# Side-chain substitutions in a nanobody against a CBS domain-containing protein

The target, a CBS domain-containing protein: MHSLKVKDYMTLQAVTFNKDMSLTAALDKVMQSVTLGGPVIDENEKVVGYLSEQDLLDELVKASYHCHDTHTVEECMHDDVLSVSPDMSIIELADMMKIGKPKMYPVVDDKEKLVGMITRRDVLRAIGKSLNECFQHPV

The starting nanobody, numbered sequentially along its chain: EVQLVESGGGLVQPGGSLTLSCAASGFTFSIALMAWYRQAPGKKRELVAIILDTGTTEYMDSVKGRFTISRDNAKNSVYLQMNSLRAEDTAVYYCAAVPSMSPHWSWGQGTLVTVSS

Predicted complex (target, then binder):
Amino acid sequence: MHSLKVKDYMTLQAVTFNKDMSLTAALDKVMQSVTLGGPVIDENEKVVGYLSEQDLLDELVKASYHCHDTHTVEECMHDDVLSVSPDMSIIELADMMKIGKPKMYPVVDDKEKLVGMITRRDVLRAIGKSLNECFQHPV
Amino acid sequence: EVQLVESGGGLVQPGGSLTLSCAASGFTFSIALMAWYRQAPGKKRELVAIILDTGTTEYMDSVKGRFTISRDNAKNSVYLQMNSLRAEDTAVYYCAAVPSMSPHWSWGQGTLVTVSS
Repeated sequence: MHSLKVKDYMTLQAVTFNKDMSLTAALDKVMQSVTLGGPVIDENEKVVGYLSEQDLLDELVKASYHCHDTHTVEECMHDDVLSVSPDMSIIELADMMKIGKPKMYPVVDDKEKLVGMITRRDVLRAIGKSLNECFQHPV
Repeated sequence: EVQLVESGGGLVQPGGSLTLSCAASGFTFSIALMAWYRQAPGKKRELVAIILDTGTTEYMDSVKGRFTISRDNAKNSVYLQMNSLRAEDTAVYYCAAVPSMSPHWSWGQGTLVTVSS
């Protein structure tokens, strides 16, 4: 049986933020990225938080009303991040992405350094490749 | 607001058993990822067990066969049955949830488990 691992399908191009970044700067980064939210990393690339697209939306709408209250990423981020291992099975991860659950997770190594992001789309791509192999080479 | 309230901690002898409970509110419990973490003095908080809405569970290696996580969606509650307790299981145990579509934990205040003769 082929084992599908997070490290083989994860994306390296997801947006990242720093704690001191303003939310308007964070928005600018999001507009240049394939993801709408992502991990907050420190100077050693360790994950210290997560800023979701909903967090950005909520805070930037408030800021547009006031025109002068720009918060930093640190003030709005969530700091207890659920990350996954590069060696985690894609099939196990798929259960953690079902309806009402996160659509993407930071991937961290054993030194807690960010090495990528795994998205629902990445998981679907992995499963689709496995199904094509199964249909052409029945076991 | 998300609330997680642990109970059932206490002092127990080695080889004994204890059941921890966690009452949850403020989010849709029936679909949420739930877990137990623990933190021993001077150590990092570590994942003990996870339970998905489907009933699928995962455990850290050192507790497999001794601990059982379960959930009761009718009571919005998660449990940790701890059997064959050892001194190294002494820690503050935290109930945890992923209550939203963002990958972050919400925590309870913790309940202390002490395994000592």

All structures and outcomes described here come from computation, and none has been measured by experiment.

## 1. I31R

The first design replaces hydrophobic I31, in the binder's CDR1, with a long, positively charged arginine. The starting nanobody, which is the first incumbent, has no reliably modelled position on the target, so its residues have no assignable partners. Binding under I31R is predicted to be impaired. The variant cannot be placed either, leaving the decline without a structural explanation.

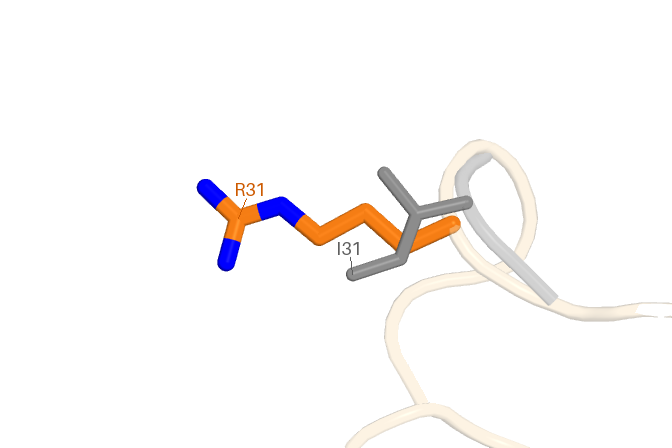
Close-up of I31R, with the old binder laid onto the new pose, the old side chain gray and the new one orange; target residues, blue in close-ups, are too distant to be drawn. Here and below, any dashes link polar atoms that lie close in one sampled model; the discussion ignores those that don't recur across predictions.

## 2. M101W

In CDR3, flexible M101, whose partners are unknown, becomes a broad, rigid tryptophan. Carrying M101W, the nanobody is expected to be a weaker binder than the incumbent. No dependable arrangement of the complex emerges to show whether the added bulk is responsible, and methionine stays.

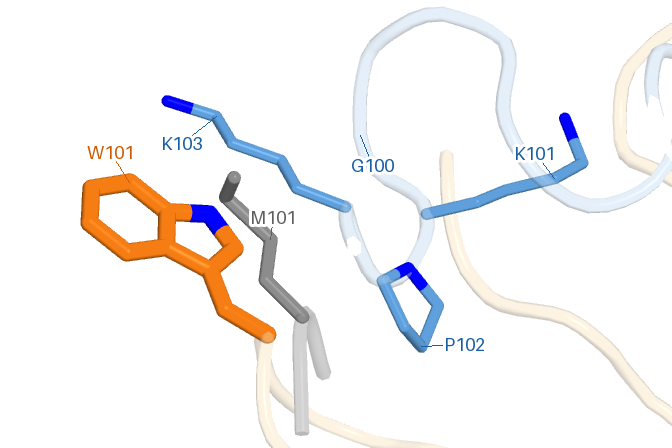
M101W with target residues G100, K101, P102 and K103.

## 3. I31E/L52R/W105R

This design puts a charge in place of a hydrophobic residue in each binding loop: I31 in CDR1, L52 in CDR2 and W105 in CDR3, none with defined contacts. So edited, the nanobody is predicted to bind less strongly. Its placement remains uncertain. Losing nonpolar surface may be costly, but the substitutions cannot be judged separately, and none is kept.

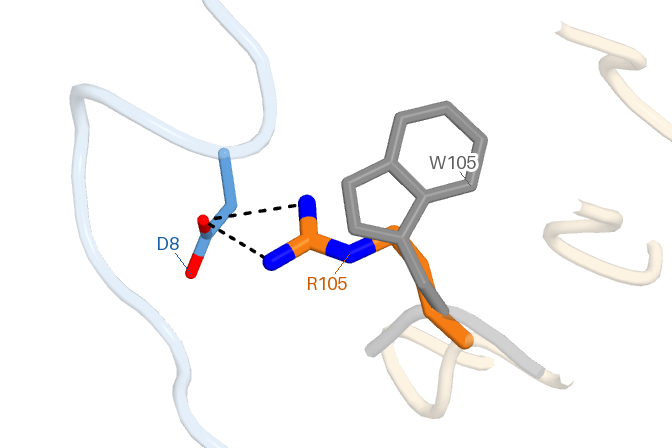
W105R with target residue D8, the old binder laid onto the new pose.

## 4. S100T

Threonine adds a methyl group to S100, a CDR3 residue with no assigned partner. Binding under S100T is predicted to be roughly preserved. The new side chain only grazes target G100 and P102, which suggests that so conservative a change offers little extra surface to bury. The starting nanobody remains the incumbent.

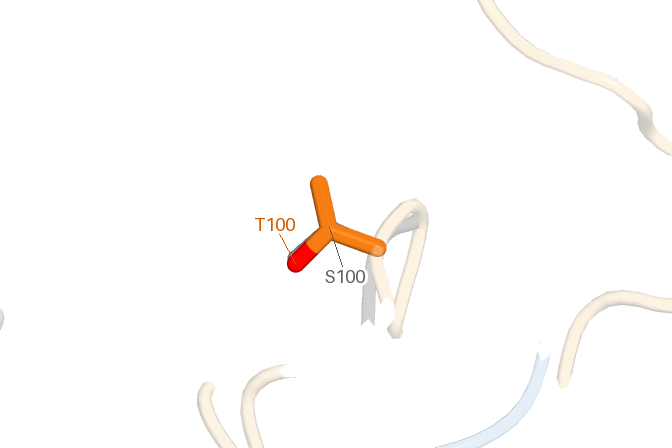
S100T, with no target residue near enough to be drawn.

## 5. T56R/P103K/W105Y

Positive charges replace T56 in CDR2 and P103 in CDR3, while binder W105 becomes a smaller aromatic residue. The old residues' contacts are undetermined. With these substitutions, the design is computed to be a weaker binder than the incumbent and is set aside. Removing proline may loosen the loop, but there is no trustworthy model of the complex to support that reading.

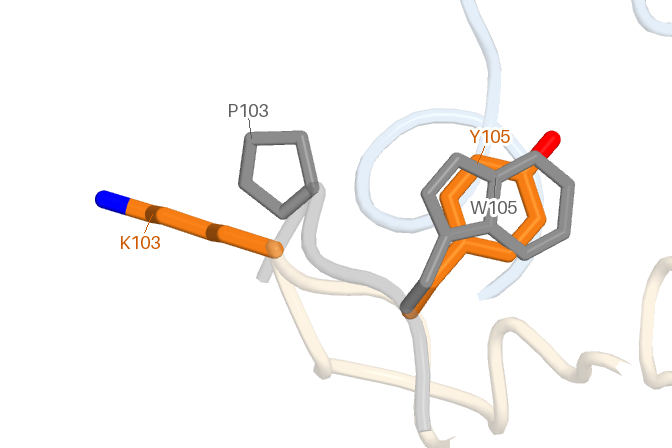
P103K and W105Y, with the old binder laid onto the new pose and no target residue in drawing range.

## 6. M101D/P103I/W105L

Within CDR3, still without defined partners, M101 becomes acidic, and P103 and W105 trade their rings for branched aliphatic side chains. Changed in this way, the nanobody is expected to bind less strongly. It again settles into no clear position, so contacts cannot explain the loss. The incumbent stands.

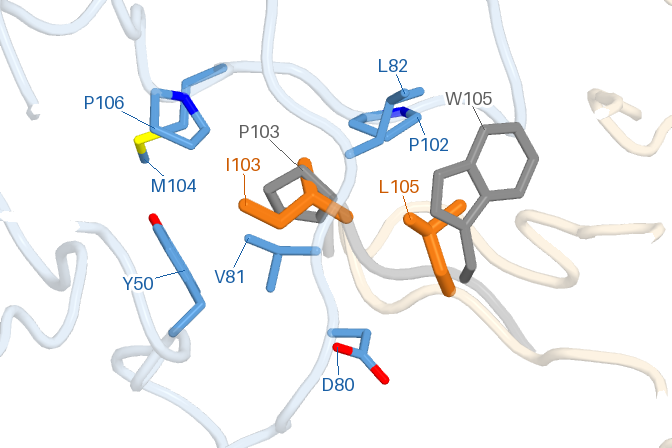
P103I and W105L with target residues including Y50, D80, L82 and P102.

## 7. L33I

L33 in CDR1, likewise without assigned contacts, becomes its isomer isoleucine, moving the side-chain branch closer to the backbone. Binding under L33I is predicted to be improved, and this design becomes the incumbent.

The complex now has a defined arrangement, in which binder I33 rests against target M96 and K101. Methionine and the hydrocarbon stem of lysine both suit a nonpolar neighbor. Because leucine and isoleucine are alike in size and hydrophobicity, the gain probably comes from shape.

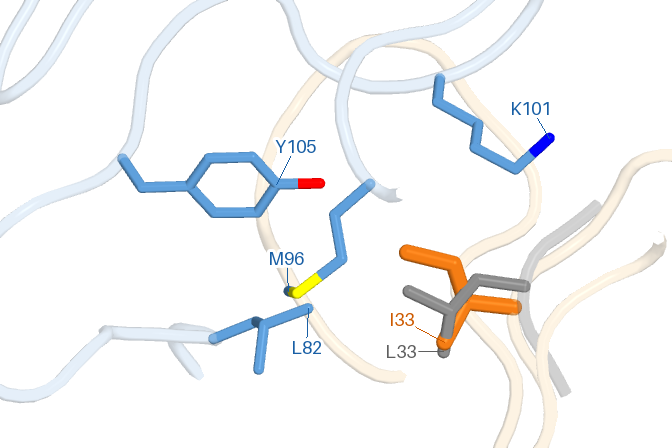
L33I with target residues L82, M96, K101 and Y105.

## 8. P103I

Isoleucine replaces P103 in CDR3. In the incumbent, this proline lies against target Y50, P102, Y105 and P106, and its backbone forms a hydrogen bond with that of target L82. Carrying P103I, the nanobody is predicted to be a far weaker binder.

The variant can no longer be placed with confidence. Proline's compact ring probably both fits this cluster of target rings and holds the loop in shape for backbone pairing, roles that hydrophobicity alone would not fill. Proline is retained.

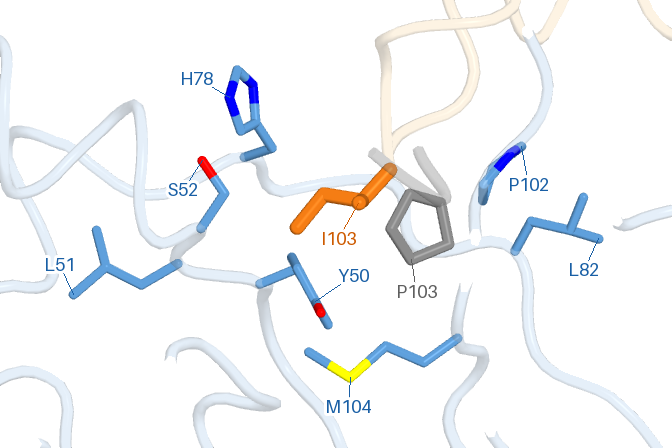
P103I laid onto the earlier design's pose, with target residues including Y50, H78, L82 and P102.

## 9. T56K/S102F/H104Y

This design puts lysine at T56 in CDR2, phenylalanine at S102 and tyrosine at H104, both in CDR3. Beforehand, T56 just reaches target D95, S102 brushes target S52 and P102, and H104 leans on target H78. With these changes, the nanobody is expected to bind about as strongly, and the incumbent stays.

Binder F102 packs against target Y50, S52 and Q54, Y104 keeps the contact with target H78, and K56 only skims target E92. The added packing brings no net benefit, perhaps because gains and losses among the substitutions cancel.

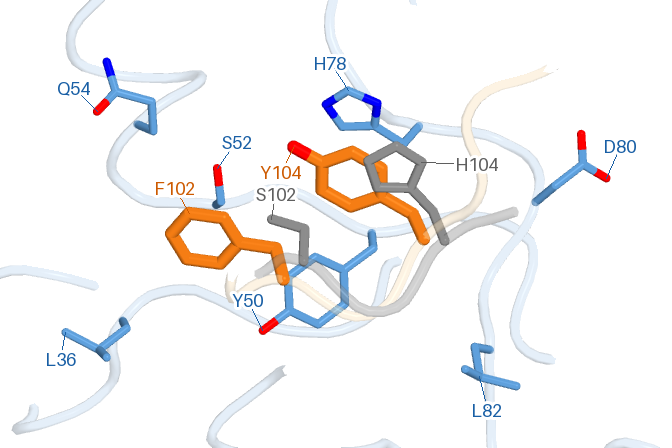
H104Y and S102F with target residues including Y50, S52, Q54 and H78.

## 10. D53Y/S100D/M101D

Tyrosine replaces D53 in CDR2, which forms a salt bridge with target K101. In CDR3, aspartates replace S100, in marginal contact with target G100 and P102, and M101, which lies against target G100 and K101. Binding under these substitutions is predicted to be severely impaired, and they are dropped.

The modelled complex loses its defined arrangement. Plausibly the new aspartates cannot make up for the lost salt bridge and are costly to strip of water where methionine had packed, though the share of each change is unknown.

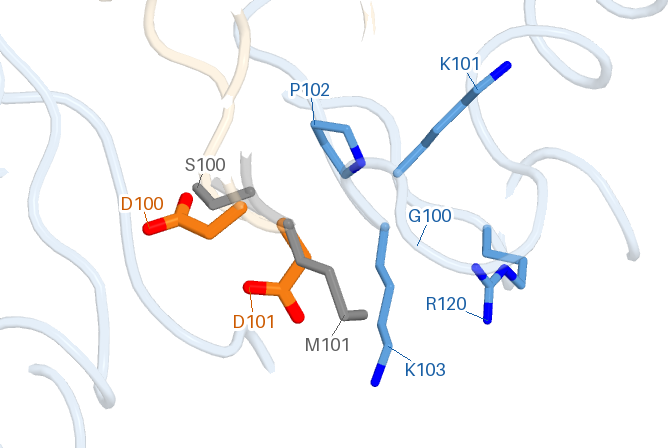
M101D and S100D with target residues G100, K101, P102, K103 and R120.

## 11. I33L/D53Y/W105L

Binder I33, which touches target M96 and K101, returns to leucine, and D53, the salt-bridge partner of target K101, becomes tyrosine. Leucine also replaces binder W105, which covers target D80 and L82 and pairs its backbone with that of D80. This combination is computed to be a weaker binder than the incumbent and is not kept.

No reliable placement remains. I33L reverses the favorable change of design 7 and probably contributes, but the other substitutions are not isolated.

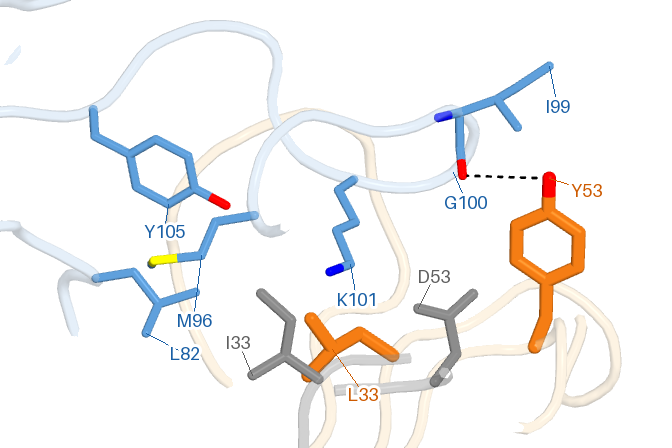
I33L and D53Y with target residues including M96, I99, G100 and K101.

## 12. W105Y

Here tyrosine replaces binder W105 with no accompanying change, altering the residue that lies over target D80 and L82 and hydrogen-bonds to the D80 backbone. With W105Y, the nanobody is predicted to bind less strongly.

Its position on the target becomes uncertain. An aromatic ring as such seems insufficient, and the smaller, more polar phenol may cover this patch less well than the fused rings of tryptophan. W105 stays.

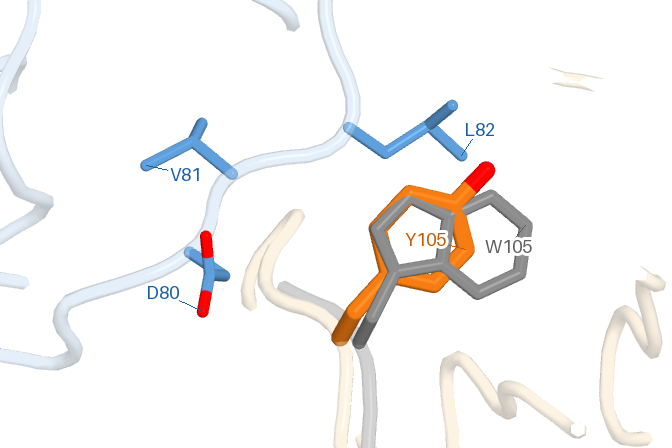
W105Y with target residues D80, V81 and L82.

## 13. S102I

In CDR3, small, polar S102, only lightly in touch with target S52 and P102, becomes isoleucine. Binding under S102I is predicted to be greatly improved, and the incumbent now carries L33I/S102I.

Binder I102 nestles against target Y50, S52 and H78. Elsewhere, binder I31 gains contact with target G100, while binder P103 loses its contact with target P106. A branched hydrocarbon probably fills space beside the tyrosine and histidine rings that serine leaves open. Phenylalanine gives no net gain in design 9, possibly because its shape fits less well, though the accompanying substitutions cloud that comparison.

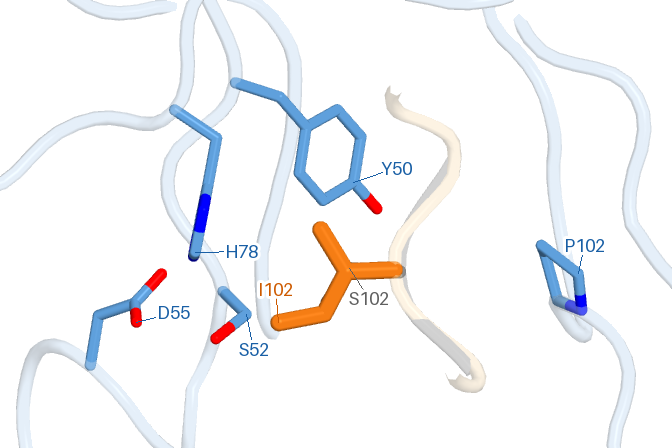
S102I with target residues Y50, S52, D55, H78 and P102.

## 14. I102T

Threonine replaces binder I102, which sits against target Y50, S52 and H78. It keeps the branch near the backbone but is shorter and bears a hydroxyl. Carrying I102T, the nanobody is expected to be a weaker binder than the incumbent.

T102 still meets target Y50 and H78 but no longer packs against S52. Branching alone thus appears inadequate, and isoleucine, which is retained, likely benefits from its greater reach and nonpolar surface.

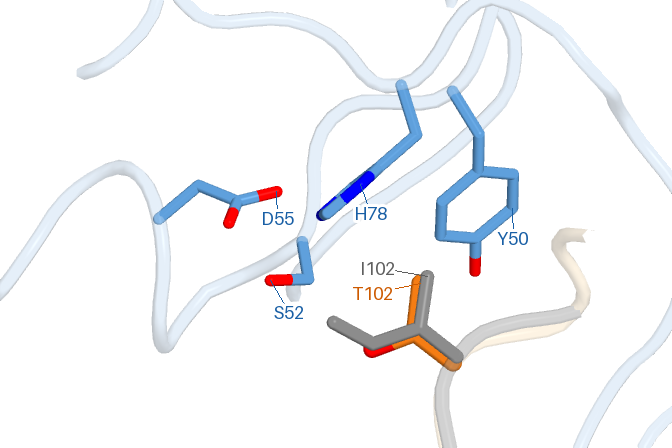
I102T with target residues Y50, S52, D55 and H78.

## 15. I31T/T54S/E58H

Threonine replaces I31 in CDR1, which contacts target G100 and has a backbone hydrogen bond to target K101. In CDR2, serine replaces T54, at the fringe of target D95 and K98, and histidine replaces E58, whose negative charge lies near that of target E92. So edited, the nanobody is predicted to bind more strongly, and all three substitutions pass into the incumbent.

Binder T31 keeps the backbone bond and now rests on target I99. Binder S54 hydrogen-bonds to target D95, as does the unchanged T56, and H58 makes only glancing contact with target E92. Relief of charge repulsion and better-placed hydroxyls along this acidic helix are plausible causes, but no single substitution can take the credit.

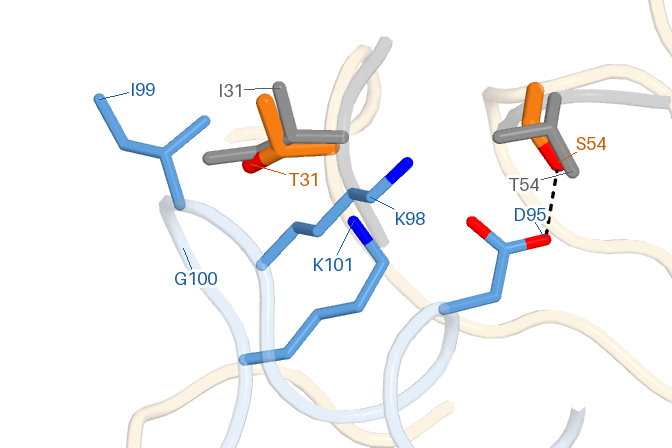
I31T and T54S with target residues D95, K98, I99, G100 and K101.

## 16. W105G

Glycine removes the side chain of binder W105, the CDR3 residue that spans target D80 and L82 and bonds to the D80 backbone. Binding under W105G is predicted to be sharply impaired, and the incumbent is unchanged.

The variant has no dependable position on the target. Glycine can in principle make the same backbone bond, so the loss likely reflects missing packing and a more flexible loop. The milder penalty for tyrosine, which retains a ring, fits this view.

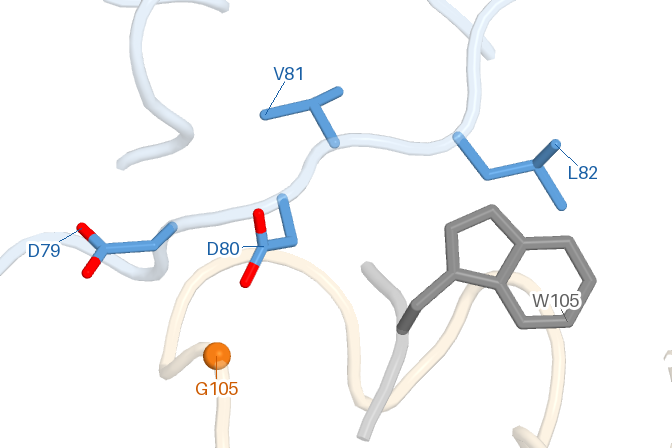
W105G laid onto the earlier design's pose, with target residues D79, D80, V81 and L82.

## The highest-ranked design

Design 15 is the best of the series. It carries I31T/L33I/T54S/E58H/S102I, has a confidently modelled interface and is predicted to bind far better than the starting nanobody.

Its sequence: EVQLVESGGGLVQPGGSLTLSCAASGFTFSTAIMAWYRQAPGKKRELVAIILDSGTTHYMDSVKGRFTISRDNAKNSVYLQMNSLRAEDTAVYYCAAVPSMIPHWSWGQGTLVTVSS

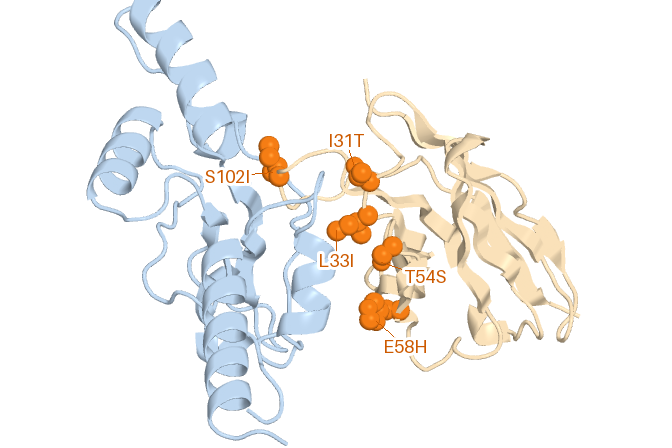
The whole final complex, with the target pale blue, the binder pale orange and the side chains that differ from the start as orange spheres.

## What this target asks of a binder

In CDR3, the predictions favor closely fitted nonpolar side chains together with backbone pairing. Binder position 102 prefers isoleucine against target Y50, S52 and H78. Position 103 prefers proline, set among the target's tyrosines and prolines and bonded to the backbone of target L82, and position 105 prefers tryptophan over target D80 and L82. In the final model, binder M101 also lies along target G100, K101 and K103, binder H104 meets target H78, and framework W107 hydrogen-bonds to target D80.

In CDR1 and CDR2, the favored design has isoleucine at binder position 33 against target M96 and K101, and an aspartate at 53 to pair with that lysine. Binder L52 lies against target D95 and M96, and small hydroxyl side chains at binder positions 54 and 56 bond to D95. Binder T31, S54 and H58 are supported only as a group.

The predictions argue against leucine at binder position 33, a small polar residue at 102, isoleucine in place of P103 and a smaller side chain at 105. More tentatively, since the evidence comes from combined substitutions, they disfavor giving up the D53 salt bridge, making binder positions 100 and 101 acidic, or leaving a negative charge beside target E92.